The target is nucleoside diphosphate kinase.

Target sequence: MERTFLAIKPDGVQRGLVGEIIRRFETKGFTLVGLKFLQVSKELAEQHYGVHRERPFFPSLVEFITSGPVVAMVWEGDGVIASARKIIGATNPLTAEPGTIRGDFGINIGRNLIHGSDAPETAQKEVSLWFTDAELVNWQPHLTPWLHE

Starting nanobody, numbered sequentially like the target: QVQLQESGGGLVQAGGSLRLSCATSTHLSSIYEMAWFRQAPGKEREFVAVLLLQEGKTDYANSVKNRFTISRDNAKNTVYLQMNSLKPEDTAVYYCAAIGANDYDDNNMDFDNWGQGTQVTVSS

A model of the two together, with the target as the first chain:
């Protein structure tokens, strides 16, 4: 079963959007398998953004993600990586469709609320970076027969 | 698709100044990030300067800090690189590059539009 990493960034937390964001993935029918509220360390931020270390504004990326607490999550379901990014919406919130997280709540590309993995390889790396195996939960929701044929 | 055209390159003596221009085919408001890169013969392309058009932030490579300035003219849809106190080491082909405002993503920050380049030669 496919898994994706999602992170509600410090702006999403400060704006009180944690419950609403979780609701959208839960009501879609995806299964929550990991959830942490944490202050991101500099070391974790540098590993998360590590492929961008040589790019402009790398220190600013690290500064922002460490500027306040984050909600890190792992969600499971068929096609969850692509589906989660559709729920999140386009990167620029002003052009993101109404009904998406960014389209409904964001107005600035630098404050776009949430991160989601973009591909299966990236998702595997990000899940392993942010969560240990012990922090992930294997369970079956009671509603699975009503979501899947 | 944003088209980018550099101009303003040429031959200049060490200590001199030159201003490069990067004209875009679209309004600068549709661009998230514009940057200048350079490539000397036999070397890899290297970062020079960047402007985040939505935020107004700039950054520079250490080798050019305090000598080069990136700026913009919204009416002309053009970004500039003012190069002062030029050194022979600044000799390179200079490229401008852009990320569209709808194409930026914190998963993928690759520049998706590049100009053809303009030659800058600094004689000693």
């Amino acid at each position: 079963m496919e898994r994706t990493f999602l992170a509600i960034k410090p702006d999403g937390v400060q704006r009180g959007l944690v419950g609403e964001i979780i609701r959208r993935f839960e009501t879609k029918g995806f299964t929550l398998v990991g959830l942490k509220f944490l202050q991101v360390s500099k070391e974790l931020a540098e590993q998360h953004y590590g492929v961008h270390r040589e790019r402009p504004f790398f220190p600013s990326l690290v500064e922002f993600i460490t500027s306040g607490p984050v909600v890190a999550m792992v969600w499971e379901g068929d096609g969850v990586i692509a589906s989660a990014r559709k729920i999140i919406g386009a990167t620029n919130p002003l052009t993101a469709e109404p009904g998406t997280i960014r389209g409904d709540f964001g107005i600035n590309i630098g404050r776009n609320l949430i991160h989601g993995s973009d591909a299966p390889e990236t998702a595997q790396k990000e899940v392993s970076l942010w969560f240990t195996d012990a922090e992930l939960v294997n369970w079956q929701p009671h509603l699975t027969p009503w979501l899947h044929e | 698709q944003v088209q980018l055209q550099e101009s303003g390159g040429g031959l200049v003596q060490a200590g001199g100044s030159l201003r490069l221009s990067c004209a875009t085919s679209t309004h600068l408001s549709s661009i998230y990030e514009m940057a200048w890169f350079r490539q000397a013969p036999g070397k890899e392309r290297e970062f020079v300067a960047v402007l985040l058009l939505q935020e107004g932030k700039t950054d520079y490579a250490n080798s050019v800090k305090n000598r080069f300035t990136i700026s913009r003219d919204n009416a002309k849809n053009t970004v500039y690189l003012q190069m002062n106190s030029l050194k022979p080491e600044d000799t390179a082909v200079y490229y401008c590059a852009a990320i569209g405002a709808n194409d930026y993503d914190d998963n993928n920050m690759d520049f998706d539009n590049w100009g053809q380049g303009t030659q800058v030669t600094v004689s000693s």

All structures and effects on binding described here are computed predictions, not experimental measurements.

## Mutant 1

D105N, D106N and F111Y alter the binder's CDR3. Asp105 and Asp106 form salt bridges with target Arg85 and Lys9, respectively, while Phe111 grazes target Arg55. The edits are predicted to weaken binding, and the starting design remains the template. No reliable pose emerges. Neutralizing both acids may cost too much attraction to this basic patch.

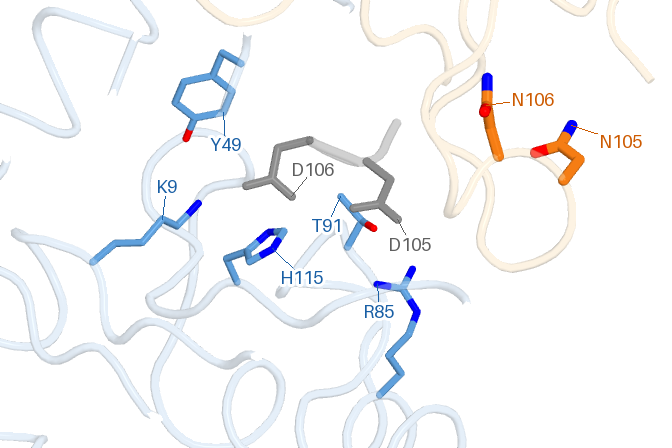
D105N and D106N, overlaid on the template's pose near target Lys9 and Arg85, with old side chains gray, new ones orange and target residues blue. Each close-up shows one of several predicted models, with close polar atoms joined by dashes; the discussion ignores those that don't recur across predictions.

## Mutant 2

Q54Y replaces a CDR2 glutamine with no stable target contact, and N102D replaces a CDR3 asparagine that hydrogen-bonds to and rests against target Thr95. Predicted binding is improved, so this mutant becomes the template. Tyr54 hydrogen-bonds to target Asn92 and lies against it and Ile109, while Asp102 retains the Thr95 bond. The added aromatic surface is a plausible cause, though neither edit is tested alone.

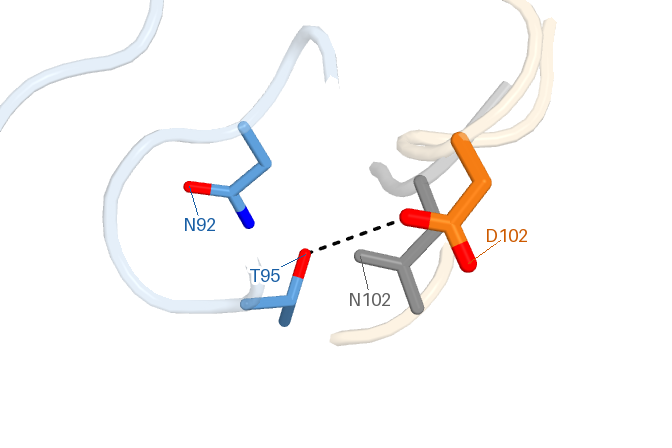
N102D beside target Asn92 and Thr95.

## Mutant 3

E33A removes a CDR1 salt bridge to target Arg55, and Y54Q undoes the new tyrosine at target Asn92 and Ile109. M109G removes a CDR3 methionine that contacts target Tyr49, His52, Arg55 and Leu61. The combination is predicted to be harmful and is dropped. The binder's placement is uncertain, probably because several parts of the interface lose support at once.

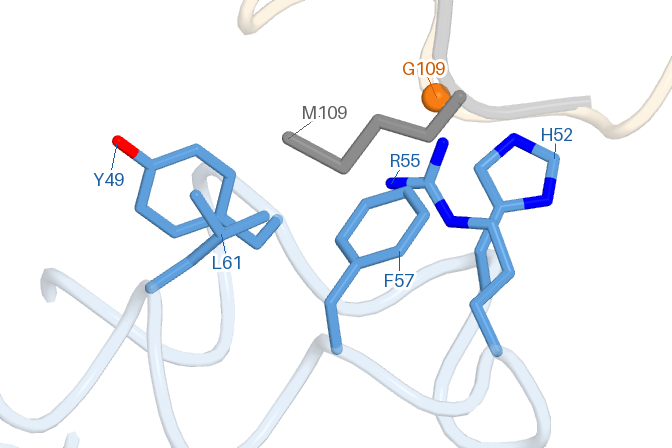
M109G near target Tyr49, His52, Arg55 and Leu61.

## Mutant 4

Y32R changes a CDR1 tyrosine lying against target Ile109. In CDR2, V50I and L52M change residues that contact target Phe57, with Val50 also reaching Pro56. Predicted binding is sharply reduced, and the template stays. Without a dependable pose, the cause is unclear, but arginine may suit the nonpolar Ile109 poorly, and the reshaped side chains may crowd Phe57.

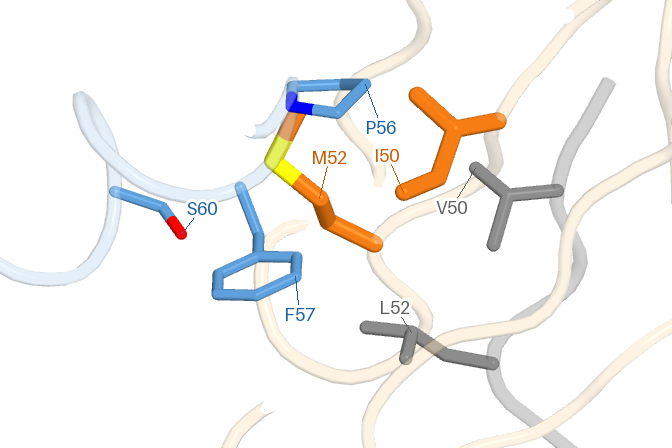
V50I and L52M beside target Pro56 and Phe57.

## Mutant 5

A101Y and D110Y put tyrosines at two marginal CDR3 contacts. Ala101 brushes target Thr91, Asn92 and Ile109, and Asp110 brushes target His52. The pair is predicted to weaken binding greatly and is not kept. No credible complex is obtained, perhaps because one or both rings lack room.

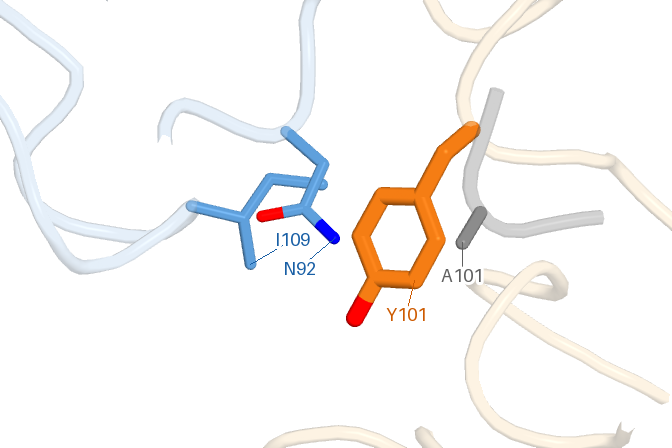
A101Y near target Asn92 and Ile109.

## Mutant 6

N107H replaces a CDR3 asparagine that hydrogen-bonds to target Arg85 and touches Asp118. It accompanies M109G, which again removes the methionine from target Tyr49, His52, Arg55 and Leu61. These edits are predicted to be very harmful, leaving the template unchanged. The pose is unresolved. Both mutants with Gly109 fare poorly, suggesting that the methionine supports this template, although neither isolates it.

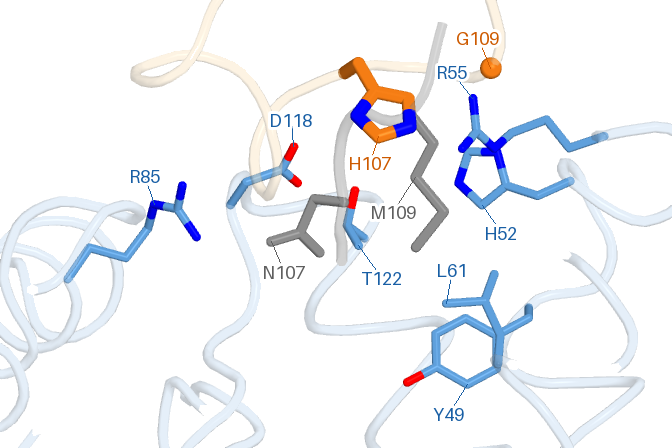
N107H and M109G, overlaid on the template's pose near target His52, Arg55, Arg85 and Asp118.

## Mutant 7

E55T changes a CDR2 residue with no lasting target contact, and A101L enlarges the alanine near target Thr91 and Ile109. D106N neutralizes an aspartate that pairs with target Lys9, hydrogen-bonds to His115 and touches Tyr49. The set is predicted to strengthen binding and becomes the template.

The pose shifts. Leu101 settles against target Thr91 and Ile109, Asn106 hydrogen-bonds to target Arg85 and touches Asp118, and Thr55 still makes no stable contact. Binder Asp105 gains bonds to target Thr91 and Arg102, and binder Asn107 to target His48. The mutant 2 hydrogen bonds to target Asn92 and Thr95 disappear. Leucine's nonpolar bulk and the rearranged polar network may together explain the gain. D106N also occurs in mutant 1, so its value may depend on the accompanying residues.

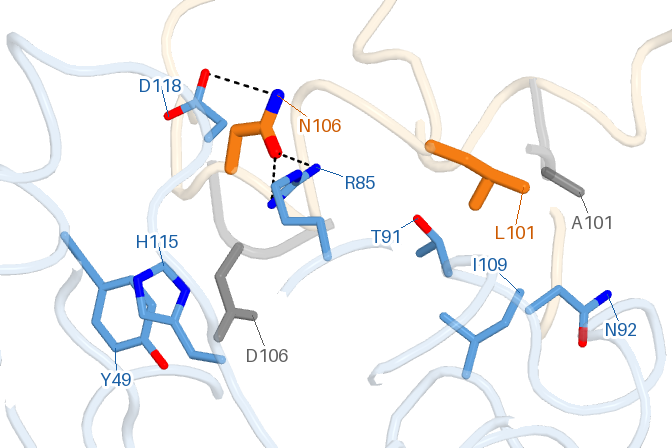
D106N and A101L near target Arg85, Thr91, Ile109 and Asp118.

## Mutant 8

D105H, N107S and M109W all fall in CDR3. Asp105 bonds to target Thr91 and Arg102, Asn107 hydrogen-bonds to target His48 and touches Tyr49, and Met109 engages target Arg55. Predicted binding is much reduced, and the edits are discarded. No pose is trustworthy, but histidine would forfeit the salt bridge, serine has less reach, and tryptophan may be too bulky.

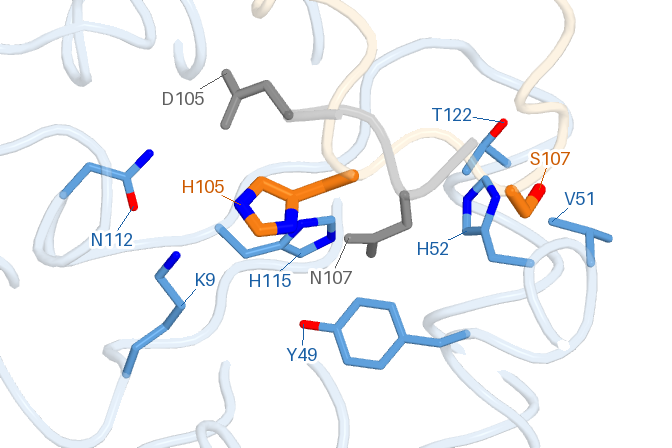
D105H and N107S near target Lys9, Tyr49, His52 and His115.

## Mutant 9

V50S shrinks the CDR2 valine at target Pro56 and Phe57, and A97D adds an acid at a CDR3 position with no stable contact. Y104W enlarges a CDR3 tyrosine lying against target Leu61, Thr91 and Ile109. The mutant is predicted to weaken binding, so the template holds.

Ser50 retains only Pro56, and Asp97 forms a salt bridge with target Arg55. Trp104 keeps the tyrosine's partners and adds a backbone hydrogen bond to target His52. Binder Asp105 trades its hydrogen bond to target Thr91 for one to Asn112, hinting that the larger ring disturbs its neighbor.

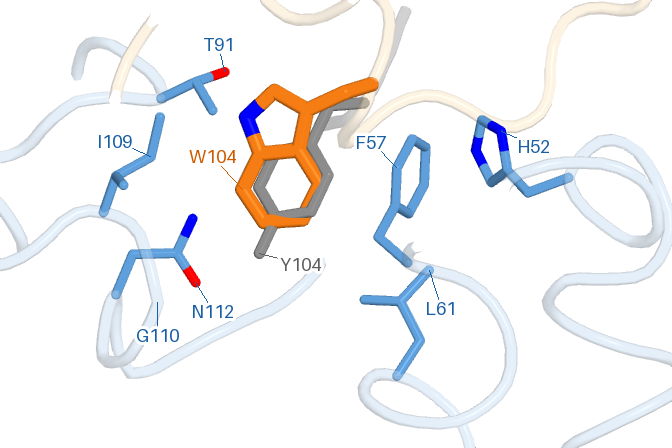
Y104W among target His52, Leu61, Thr91 and Ile109.

## Mutant 10

V50S and A97D return, now with G100D and with Tyr104 left in place. Val50 contacts target Pro56 and Phe57, whereas Ala97 and Gly100 in CDR3 have no consistent partner. Predicted binding is greatly improved, and all three edits enter the template.

Asp97 again pairs with target Arg55, and Ser50 touches Pro56. Binder Ala35 and Phe37 now also reach Pro56, and binder Glu33 hydrogen-bonds to the backbone of target Phe57, while Tyr104 leaves target Ile109. The smaller serine may let this target loop sit closer. The contrast with mutant 9 could reflect keeping Tyr104, adding Asp100, or both. Asp100 makes no stable target contact, so the contacts do not explain any role it has.

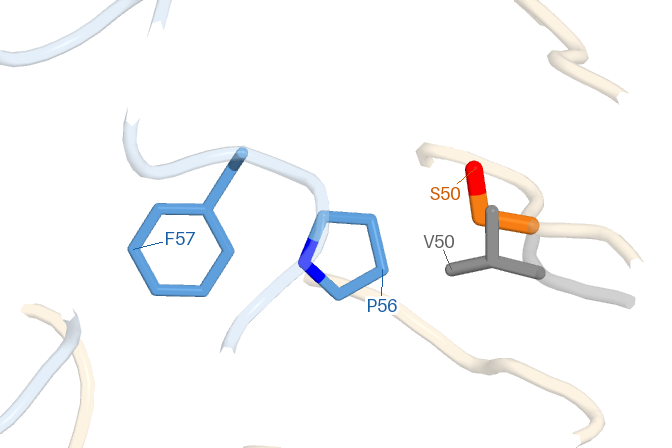
V50S beside target Pro56 and Phe57.

## Mutant 11

E33Y replaces the glutamate that rests on target Pro56 and Phe57 and bonds to the latter's backbone. L101I changes the leucine at target Thr91 and Ile109, and Y104F removes the hydroxyl from the ring at target Phe57, Leu61 and Thr91. Together they are predicted to be harmful and are not retained.

Tyr33 contacts target Arg55, Pro56 and Phe57 without the hydrogen bond. Ile101 loses Ile109, and Phe104 exchanges Thr91 for Ile109. Binder Ala35 and Phe37 leave Pro56, so the bulkier Tyr33 may hold that loop away.

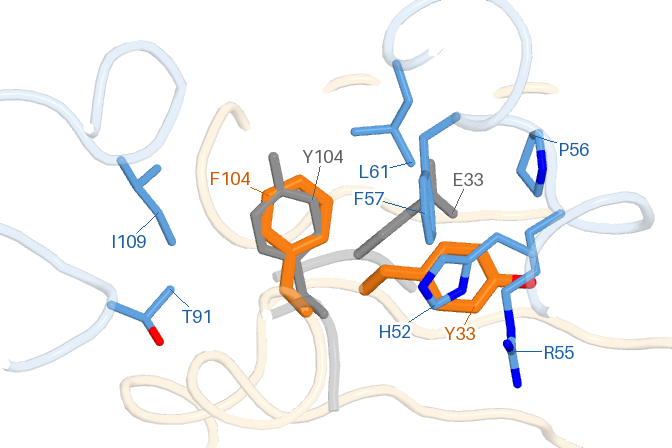
Y104F and E33Y near target Arg55, Pro56, Phe57 and Leu61.

## Mutant 12

Y54Q, L101A and N106D restore three starting residues. Tyr54 covers target Ile109 and Gly110, Leu101 meets target Thr91 and Ile109, and Asn106 hydrogen-bonds to target His52 and Arg85 beside Asp118. The reversions are predicted to weaken binding substantially, and the template is kept. No convincing pose results. Likely costs are less nonpolar cover on Ile109 and a negative charge near Asp118.

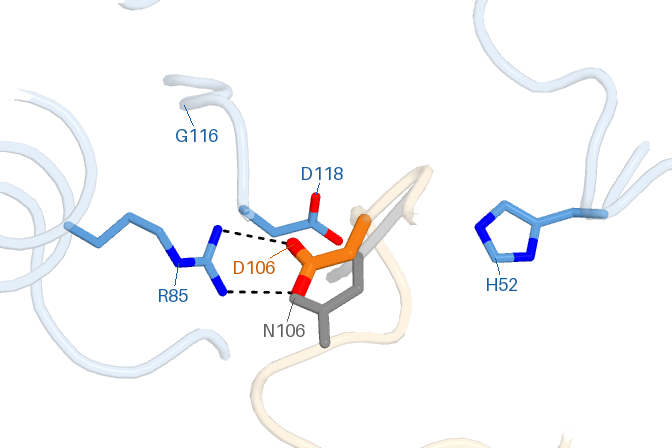
N106D near target His52, Arg85 and Asp118.

## Mutant 13

Y32F alters the tyrosine at target Phe57 and Ile109, and N106D charges the asparagine at target His52, Arg85 and Asp118. N107H replaces an asparagine that hydrogen-bonds to target His48, His52, Asp118 and Glu126. Predicted binding is strongly reduced, so none is adopted.

Phe32 keeps only Phe57. Asp106 takes up target Thr91 and Arg102, previously partners of binder Asp105, while His107 inherits the former partners of Asn106. The loop appears to slip by one residue, giving up Asn107's bonds to His48 and Glu126. Binder Glu33 and Ala35 also lose target Pro56.

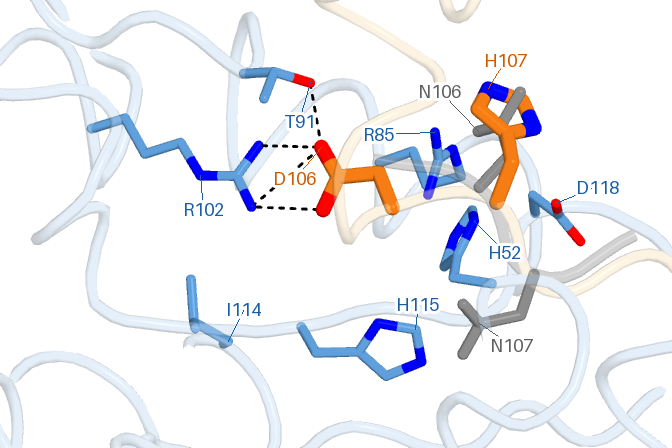
N107H and N106D near target His52, Arg85, Arg102 and Asp118.

## Mutant 14

S50E lengthens the serine at target Pro56, and A98S changes a CDR3 alanine that skims target Arg55. Y104E replaces the ring at target Phe57, Leu61 and Thr91. The edits are predicted to be highly harmful and are set aside. The binder has no well-defined placement, plausibly because two carboxylates face largely nonpolar surfaces.

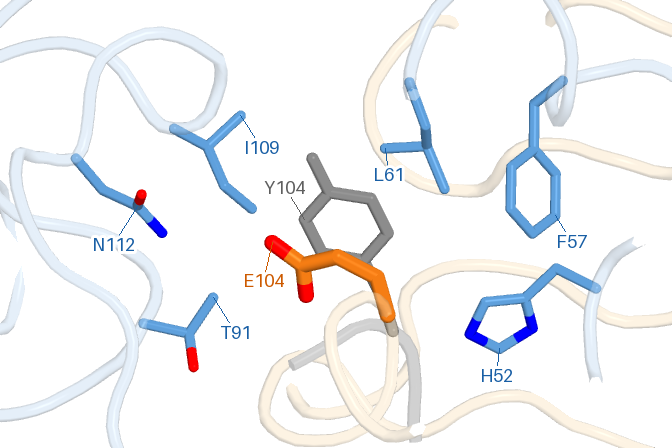
Y104E near target Phe57, Leu61 and Thr91.

## Mutant 15

Y32W enlarges the ring at target Phe57 and Ile109. N107Q lengthens the asparagine bonded to target His48, His52, Asp118 and Glu126, and N108A trims its CDR3 neighbor, which touches target Asp118. Predicted binding is markedly reduced, and the template stands.

Trp32 keeps its partners. Gln107 bonds instead to the backbone of target Gln47 and His48, and Ala108 only grazes target Thr122. Binder Glu33 and Ala35 again lose target Pro56. Glutamine may be too long to reproduce the asparagine's network.

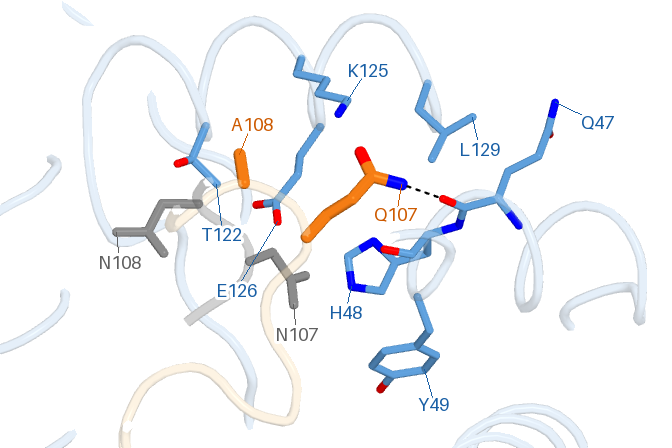
N107Q and N108A near target Gln47, His48, Thr122 and Glu126.

## What the predictions favor

Mutant 10 is the best design, carrying V50S, Q54Y, E55T, A97D, G100D, A101L, N102D and D106N. Its predicted binding is greatly improved over the start, with moderate confidence in the modelled interface.

Final sequence: QVQLQESGGGLVQAGGSLRLSCATSTHLSSIYEMAWFRQAPGKEREFVASLLLYTGKTDYANSVKNRFTISRDNAKNTVYLQMNSLKPEDTAVYYCDAIDLDDYDNNNMDFDNWGQGTQVTVSS

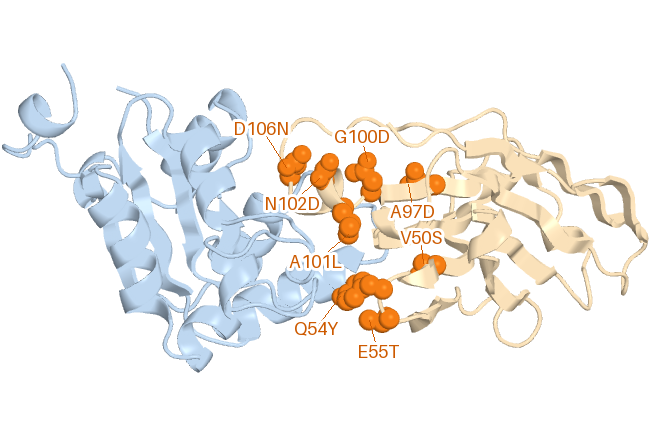
The final complex, with the target pale blue, the binder pale orange and side chains that differ from the start as orange spheres.

At the target's Arg55–Pro56–Phe57 loop, the predictions favor a close fit. Binder Asp97 pairs with the arginine, Glu33 bonds to the backbone, and a small Ser50 joins Ala35, Phe37 and Phe47 around the proline. The surface spanning target Phe57, Leu61, Thr91 and Ile109 favors aromatic or aliphatic side chains, supplied by binder Tyr32, Tyr54, Ile99, Leu101 and Tyr104. The polar site favors an acid at binder position 105 for target Arg102, followed by short, neutral asparagines at 106 to 108 that engage target His48, His52, Arg85, Asp118 and Glu126.

Since every mutant combines edits, the evidence on single positions is tentative. In this final context, the predictions argue against charges at binder positions 32 and 104, glutamate at 50, aspartate at 106, larger residues at 33 or 107, and stripping the nonpolar cover from target Ile109.